Nanobody variants against the putative septation protein SpoVG

Target, SpoVG: MVEITEVRIYKMENSGNLKAYATVTLDESYAVHGLKVLEGEKGLWVSMPATKSKKTGEFKDVFHPISPEAREGLVAAVLLKYGDDGVGEAS

Starting nanobody (VHH): QLQLVESGGGLVQAGGSLRLSCTASGSAYGMGWFRQGPGKEREFVAYIRFFVGTTYYADSVKGRFTISRDNAKNTLYLQMNSLKSEDTAVYYCAAITPTRGFVMVWGKGTRVTVSS

Predicted structure:
């Protein structure tokens, strides 16, 4: 299973739904840029990096988890780091 | 909508212990605790992933706090030992929902006051 080995958070200073940009490092080996922390009506969530199609104008993810386990791990890593300077493991 | 109900907060002397509970109304992919002290931003405390059982702690609470889960009761616990005045805060239960988007939702919070 791919491990999230680092998260960097770039917090926005102003109010609004966009709270931060994030970068994650996978297995100490690959960096993924362009994640966003967003505040919706129901809580915080993480938007995946995406590009806009020139033909349709629709956004398509360029990177995303494909299983619930992987998505939970990625979302948790980002949101926990957003809420603190450090993340530790005790299990 | 997933509902989270915290309990177990109260007044406790420094050096003491307290256990917080959070009961969830349904399934979550993981649950944890955040806190907000007087005049401070909300900060991460502890989290447990339900898929793999991995636990995470903020550096400020490592070795003093333990997060655990009772699957049969759909309840999350935070055992807080060796409490300090700096631990005074409203503690919020949080969960990553199994809904589309994997939204993190919050409870209403339970107040913990640590007196010297």
């Amino acid at each position: 299973m791919v491990e999230i080995t680092e998260v960097r958070i770039y917090k926005m200073e102003n109010s609004g739904n966009l709270k931060a940009y994030a970068t994650v490092t996978l297995d100490e080996s690959y960096a993924v840029h362009g994640l966003k922390v967003l505040e919706g009506e129901k809580g915080l969530w993480v938007s995946m990096p995406a590009t806009k199609s020139k033909k349709t104008g629709e956004f398509k993810d360029v990177f995303h988890p494909i299983s619930p386990e992987a998505r939970e791990g990625l979302v948790a890593a980002v949101l926990l780091k957003y809420g603190d300077d450090g993340v530790g493991e005790a299990s | 909508q997933l509902q989270l109900v915290e309990s177990g907060g109260g007044l406790v002397q420094a050096g003491g212990s307290l256990r917080l509970s959070c009961t969830a109304s349904g399934s979550a992919y993981g649950m944890g605790w955040f806190r907000q002290g007087p005049g401070k931003e909300r900060e991460f405390v502890a989290y447990i992933r339900f898929f793999v059982g991995t636990t995470y702690y903020a550096d400020s609470v490592k070795g003093r706090f333990t997060i655990s889960r009772d699957n049969a009761k759909n309840t999350l616990y935070l055992q807080m030992n060796s409490l300090k005045s700096e631990d005074t805060a409203v503690y919020y239960c949080a969960a990553i929902t199994p809904t589309r988007g994997f939204v993190m939702v919050w409870g209403k919070g339970t107040r913990v006051t640590v007196s010297s």

The site is mainly a helical surface of SpoVG running from Pro68 to Asp84. Glu69, Arg71 and Glu72 make one end charged, while Val75, Ala76, Leu79 and Leu80 form a hydrophobic middle. Alongside lies the target segment from Lys42 to Trp45, where a loop leads into a strand. In the starting complex, binder Tyr29, Arg49 and Phe51 meet the charged end, binder Tyr47 and Ile96 cover the middle, and binder Phe44 and Met104 form backbone hydrogen bonds with target Gly83 and Leu44, respectively.

All structures, and all verdicts on whether a mutation strengthens, weakens or maintains binding, are computed rather than measured. Residues are numbered sequentially along each chain, not by an antibody scheme. Each variant is made from and compared with the template, the best design up to that point.

1. G30Y is expected to hurt binding badly. Binder Gly30 only grazes target Glu72, and with tyrosine there the complex cannot be modelled with confidence. There may be no room for a ring, or the loop may need the flexibility of glycine. The starting design remains the template.

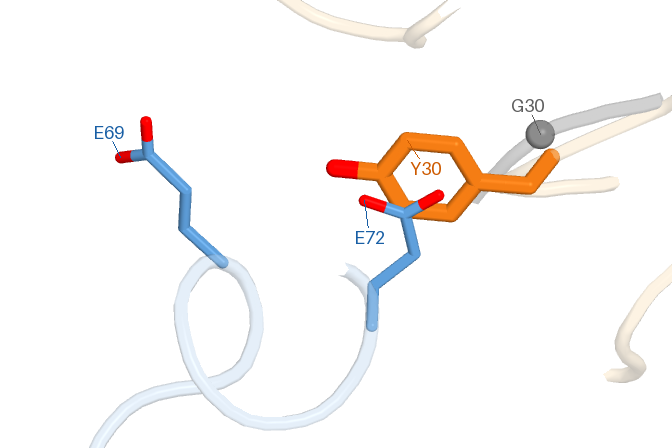
G30Y laid onto the template's pose, with the old residue in gray, the new side chain in orange and target Glu69 and Glu72 in blue. These views use one predicted model apiece and draw its polar contacts as dashes; the text follows the consensus of the predictions, so the two can differ.

2. F102P is expected to help, and it is carried forward. Binder Phe102 lies against target Pro68, Arg71, Glu72 and Val75, whereas proline keeps only Arg71 and Val75. Elsewhere, binder Phe44 gains packing against target Gly83, and binder Glu43 no longer sits near the like charge of target Asp84. Proline restricts the backbone, so it may steady this CDR3 loop in a shape that more than repays the lost contact.

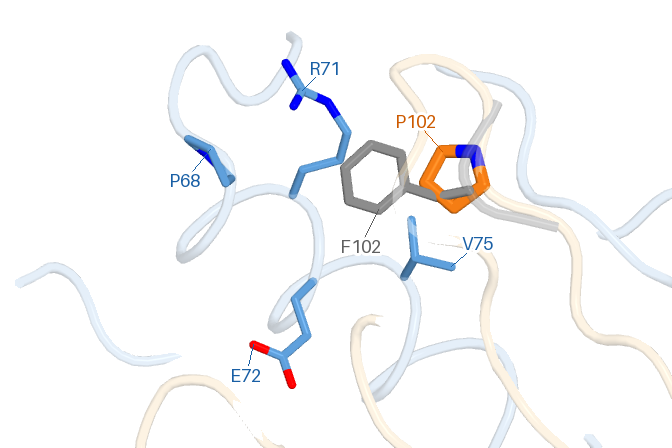
F102P beside target Pro68, Arg71, Glu72 and Val75.

3. Y47A is expected to hurt greatly and is dropped. In the template, the framework residue Tyr47 rests on target Ala76 and Leu80, but the alanine variant has no reliable placement on SpoVG. A methyl group probably cannot cover this hydrophobic part of the helix as an aromatic ring does.

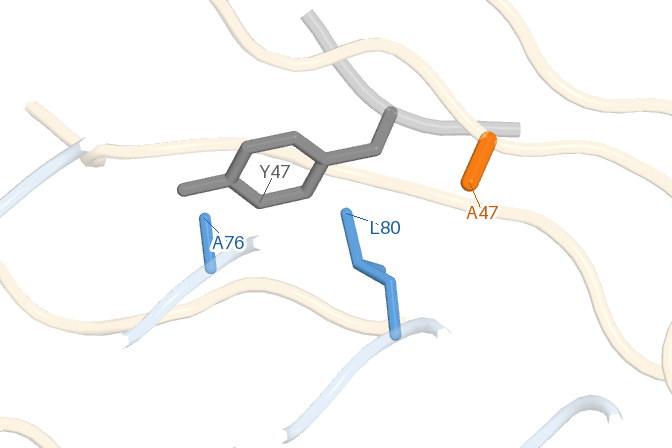
Y47A facing target Ala76 and Leu80.

4. Together, Y47R and P102L are expected to hurt severely, so neither is kept. Binder Tyr47 covers target Ala76 and Leu80, and binder Pro102 meets target Arg71 and Val75. The variant's pose is too uncertain to assign new contacts. Arginine would bring a charge to a nonpolar patch and leucine would loosen the loop, but their effects cannot be separated.

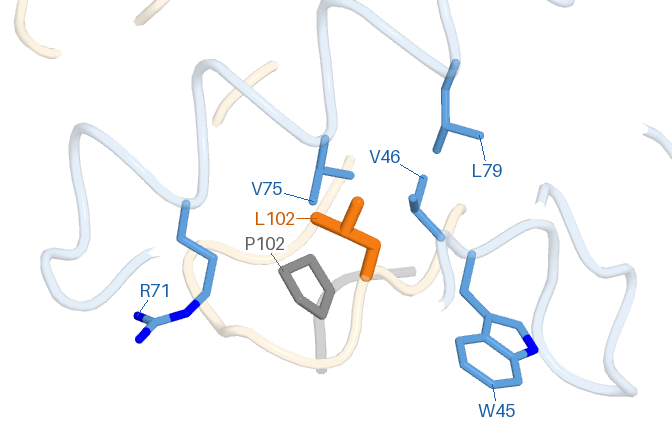
P102L laid onto the template's pose, near target Trp45, Arg71, Val75 and Leu79.

5. R100Y is expected to hurt a great deal, and the template keeps Arg100. That arginine lies close to the like charge of target Arg71. Tyrosine removes the repulsion, packs against Arg71 and makes a backbone hydrogen bond to it, so the local contacts do not explain the result. One possible cause lies across the interface, where binder Phe44 loses its backbone hydrogen bond with target Gly83.

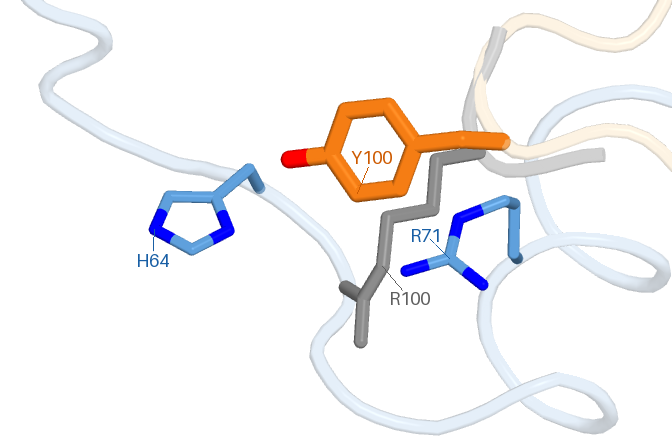
R100Y with target His64 and Arg71.

6. I96L is expected to help and joins the template. Binder Ile96 contacts target Val75 and Ala76, and leucine keeps these while also reaching Glu72. The two side chains are equal in size, but leucine branches farther from the backbone, which may fit the helix surface better.

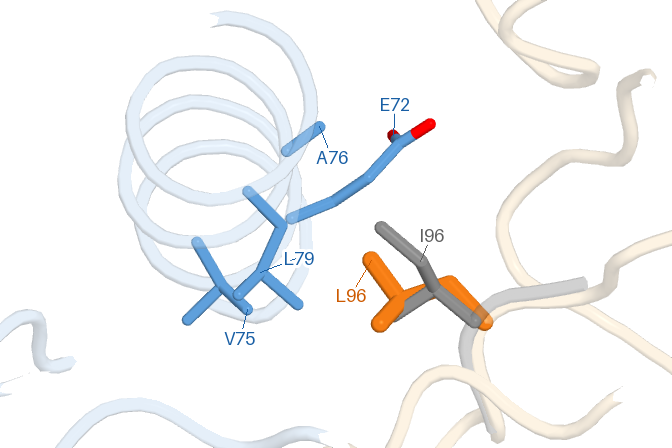
I96L against target Glu72, Val75, Ala76 and Leu79.

7. The pair V52T and G101Q is expected to help, and both mutations are carried forward. Binder residue 52 only brushes target Glu69, whether it is valine or threonine. Binder Gly101 has no stable contact, whereas Gln101 lies against target Trp45. Binder Tyr47 also regains the hydrogen bond to target Glu72 that it has in the starting complex. The benefit could come from a more polar residue near the acidic end of the helix or from a less flexible loop, and neither mutation can be credited alone.

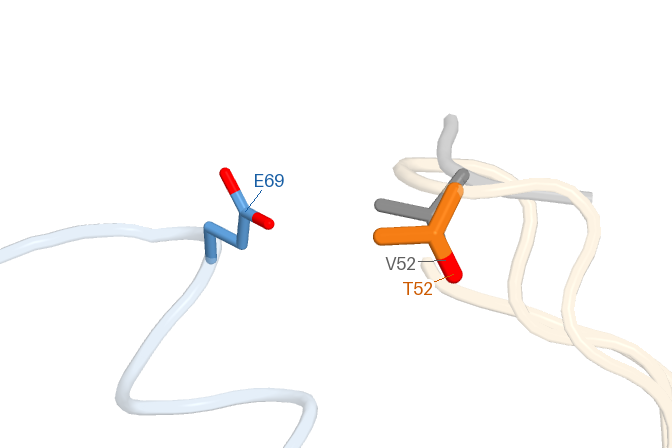
V52T next to target Glu69.

8. Combining Y47K with Q101F is expected to hurt heavily, and the template stands. Binder Tyr47 hydrogen-bonds to target Glu72 and covers Ala76 and Leu80, while binder Gln101 touches target Trp45. No dependable complex emerges once they are replaced. Alanine, arginine and lysine at position 47 all accompany this result, which points to the loss of tyrosine, although Phe101 may contribute.

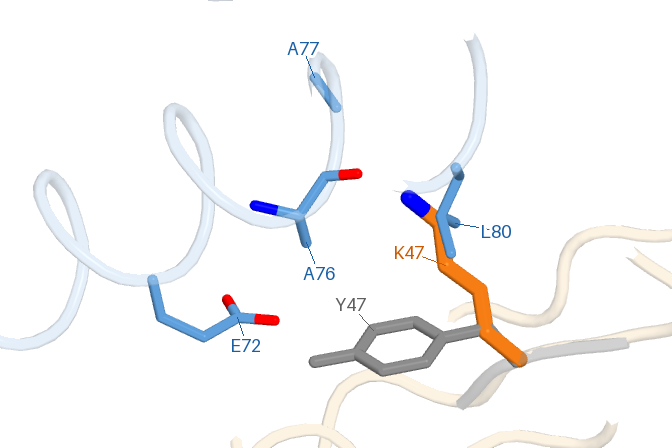
Y47K laid onto the template's pose, with target Glu72, Ala76, Ala77 and Leu80.

9. R49S with T99V is expected to leave binding about the same, so the template is retained. Binder Arg49 packs against target Glu72, forms a salt bridge with it and hydrogen-bonds to the backbone of Glu69. Serine replaces all this with a hydrogen bond to Glu72. Binder residue 99 stays in marginal contact with target Arg71, and binder Tyr29 gains packing on that arginine. A small polar residue seems able to stand in for the salt bridge, unless Val99 is masking a loss.

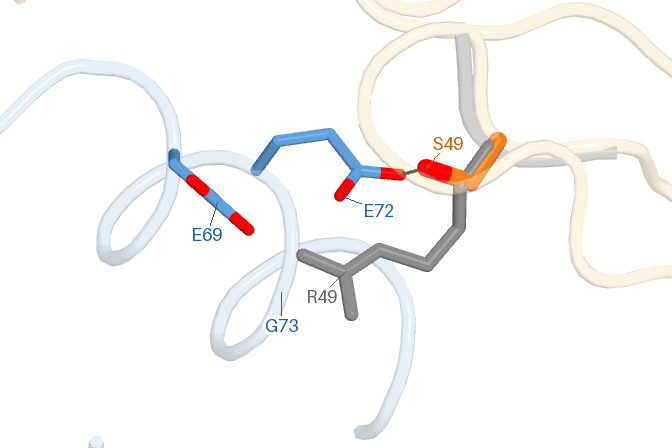
R49S near target Glu69, Glu72 and Gly73.

10. Little change is expected from Q101N, which is not adopted. The shorter amide still lies against target Trp45, and binder Phe44 loses its packing on target Asp84 at no evident cost. The exact length of the side chain at binder position 101 appears unimportant.

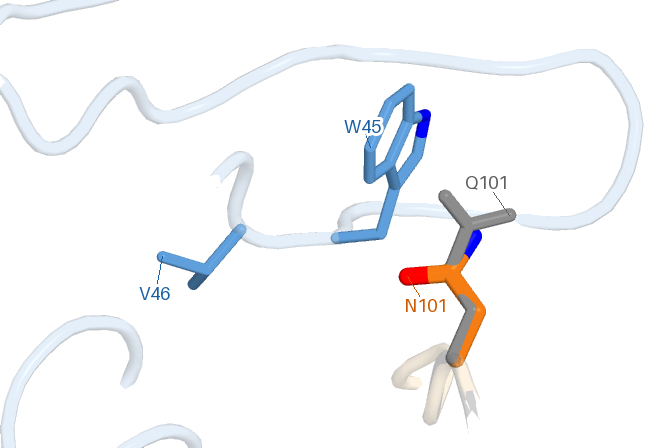
Q101N beside target Trp45 and Val46.

11. Y29K and R100V together are expected to hurt sharply, and both are discarded. Binder Tyr29 rests on target Pro68 and Glu72, but lysine keeps only Glu72. Binder Arg100 makes a backbone hydrogen bond to target Arg71 in this template, whereas valine scarcely reaches that residue. Binder Phe51 also loses its packing on target Pro68 and Glu72. Stripping the aromatic cover from Pro68 is a plausible cause, but R100Y suggests that replacing Arg100 can be costly by itself.

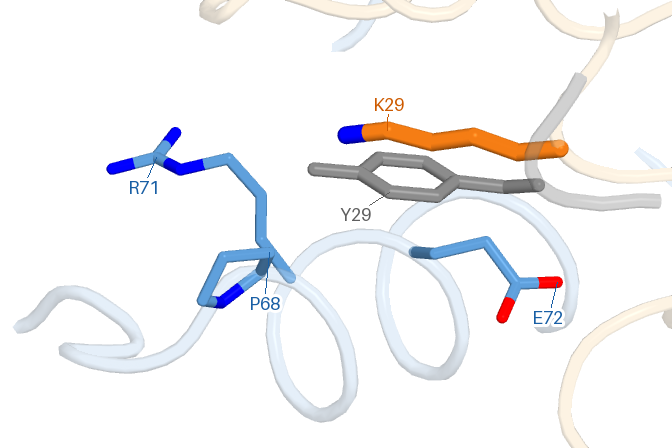
Y29K with target Pro68, Arg71 and Glu72.

12. Q101D is expected to be roughly neutral, and Gln101 stays in the template. Aspartate gives up the contact with target Trp45 and makes no lasting one in its place. This suggests that packing on Trp45 adds little, and that it is unlikely to be the main reason for the gain in variant 7.

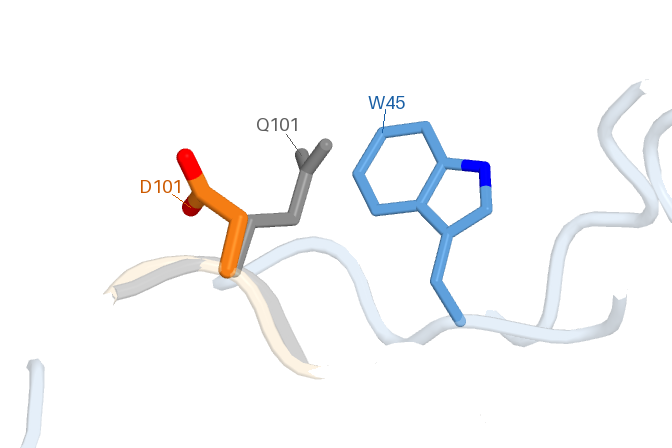
Q101D near target Trp45.

13. T99D with M104F is expected to hurt and is set aside. Binder residue 99 hardly touches target Arg71 before or after, so the new negative charge gains no salt bridge. Binder Met104 packs against target Leu79 and shares a backbone hydrogen bond with target Leu44. Phenylalanine reaches Leu80 as well as Leu79, but the hydrogen bond is lost. The rigid ring may push the binder's backbone off the target strand, though a cost from Asp99 cannot be excluded.

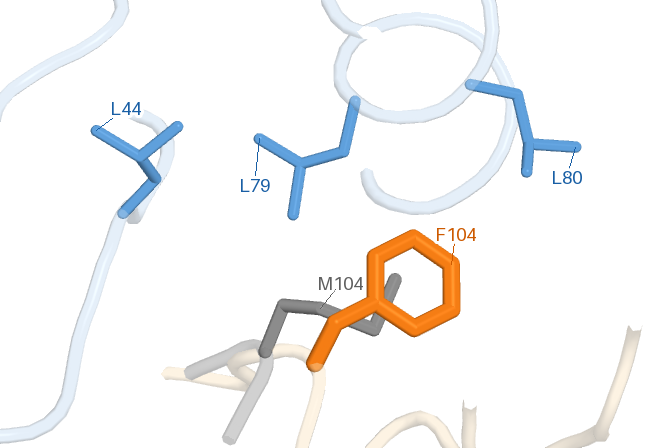
M104F among target Leu44, Leu79 and Leu80.

14. Pairing F51S with P102M is expected to hurt, leaving the template unchanged. Binder Phe51 spreads over target Pro68, Glu69 and Glu72, while serine only skims Glu72. At binder position 102, methionine keeps target Arg71 and adds Pro68 and Glu72, but gives up Val75. Binder Tyr29 also loses target Pro68, and target Glu72 loses both its hydrogen bond from binder Tyr47 and its packing with binder Leu96. The missing ring, the freer loop or both may unsettle this cluster.

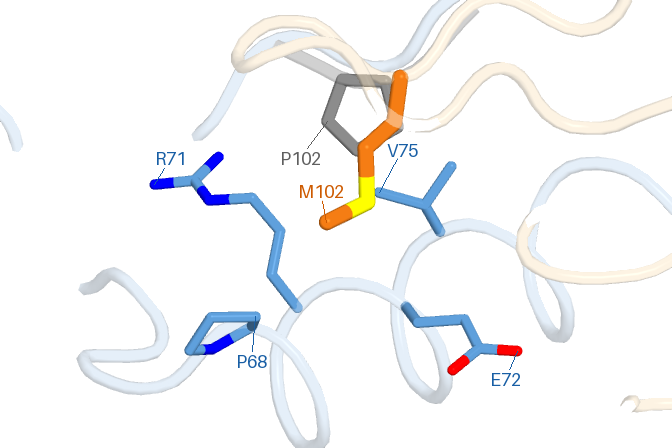
P102M beside target Pro68, Arg71, Glu72 and Val75.

15. V105E is expected neither to help nor to hurt appreciably, and it is not carried forward. Binder Val105 makes glancing contact with target Lys42. Glutamate packs against that lysine but forms no salt bridge. Opposite charges at the edge of an interface are often screened by water, which may explain the lack of effect.

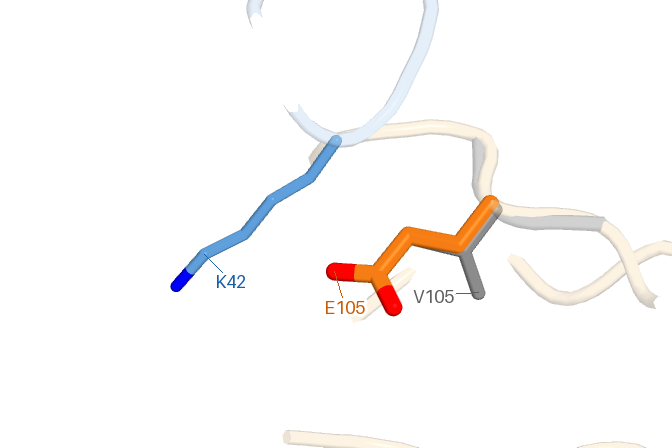
V105E next to target Lys42.

16. R49L is expected to hurt substantially, so the template keeps Arg49. Leucine still packs against target Glu72, but loses the salt bridge and the hydrogen bond to the Glu69 backbone. Binder Tyr47 loses its hydrogen bond to target Glu72 and its packing on Ala76, and binder Leu96 also parts from Glu72. New contacts from binder Tyr29 to target Arg71, and from the backbone of binder Gly30 to target Glu72, evidently do not compensate. Since serine is tolerated in variant 9, position 49 probably needs to offer Glu72 a polar partner, though not necessarily a charged one.

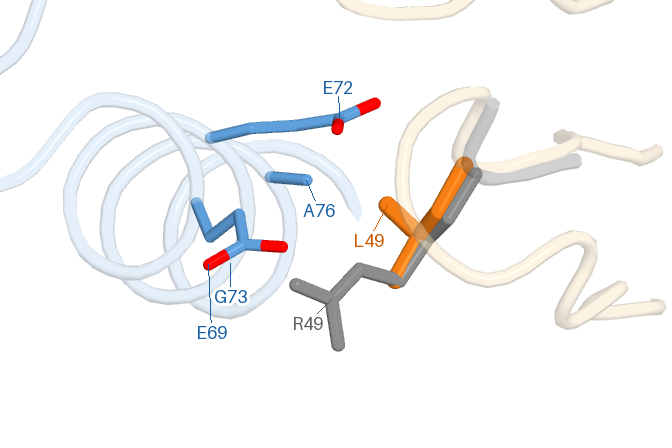
R49L with target Glu69, Glu72, Gly73 and Ala76.

The best design overall is variant 7, which carries V52T, I96L, G101Q and F102P. It is predicted to bind far better than the starting nanobody, and its interface is modelled with confidence.

Final nanobody: QLQLVESGGGLVQAGGSLRLSCTASGSAYGMGWFRQGPGKEREFVAYIRFFTGTTYYADSVKGRFTISRDNAKNTLYLQMNSLKSEDTAVYYCAALTPTRQPVMVWGKGTRVTVSS

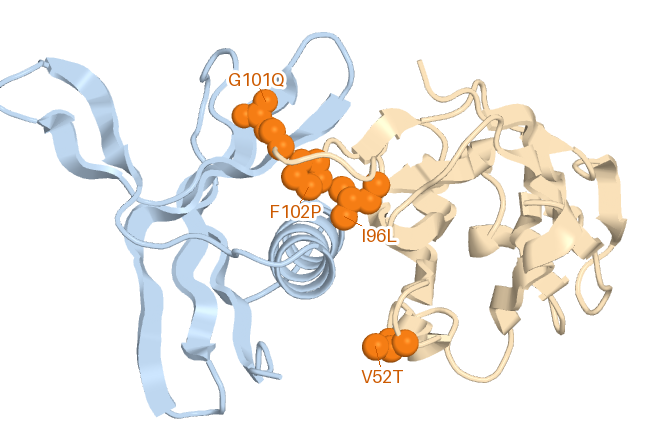
The whole final complex, with SpoVG in pale blue, the nanobody in pale orange and the side chains that differ from the start as orange spheres.

The predictions favor a binder that covers the hydrophobic face of the SpoVG helix and gives target Glu72 polar partners. Binder Tyr47 does both, with its ring on target Ala76 and Leu80 and a hydrogen bond to Glu72. Binder position 49 appears to need a hydrogen-bond donor, with arginine retained and serine tolerated alongside T99V. Leucine is preferred to isoleucine at binder position 96, and proline to phenylalanine at 102, both against target Val75. The aromatic binder residues Tyr29 and Phe51 seem worth keeping over target Pro68, although that evidence comes only from paired mutations. Binder Arg100 is favored despite the like charge beside it.

The models also favor preserving the backbone hydrogen bonds from binder Phe44 to target Gly83 and from binder Met104 to target Leu44, since variants that lose either fare worse even with added packing. Binder position 101 accepts glutamine, asparagine or aspartate, and position 105 accepts valine or glutamate. The changes to avoid in the binder are a bulky residue in place of Gly30, removal of the Tyr47 ring, a hydrophobic side chain at position 49, loss of Arg100 and, less certainly, an aromatic ring at position 104.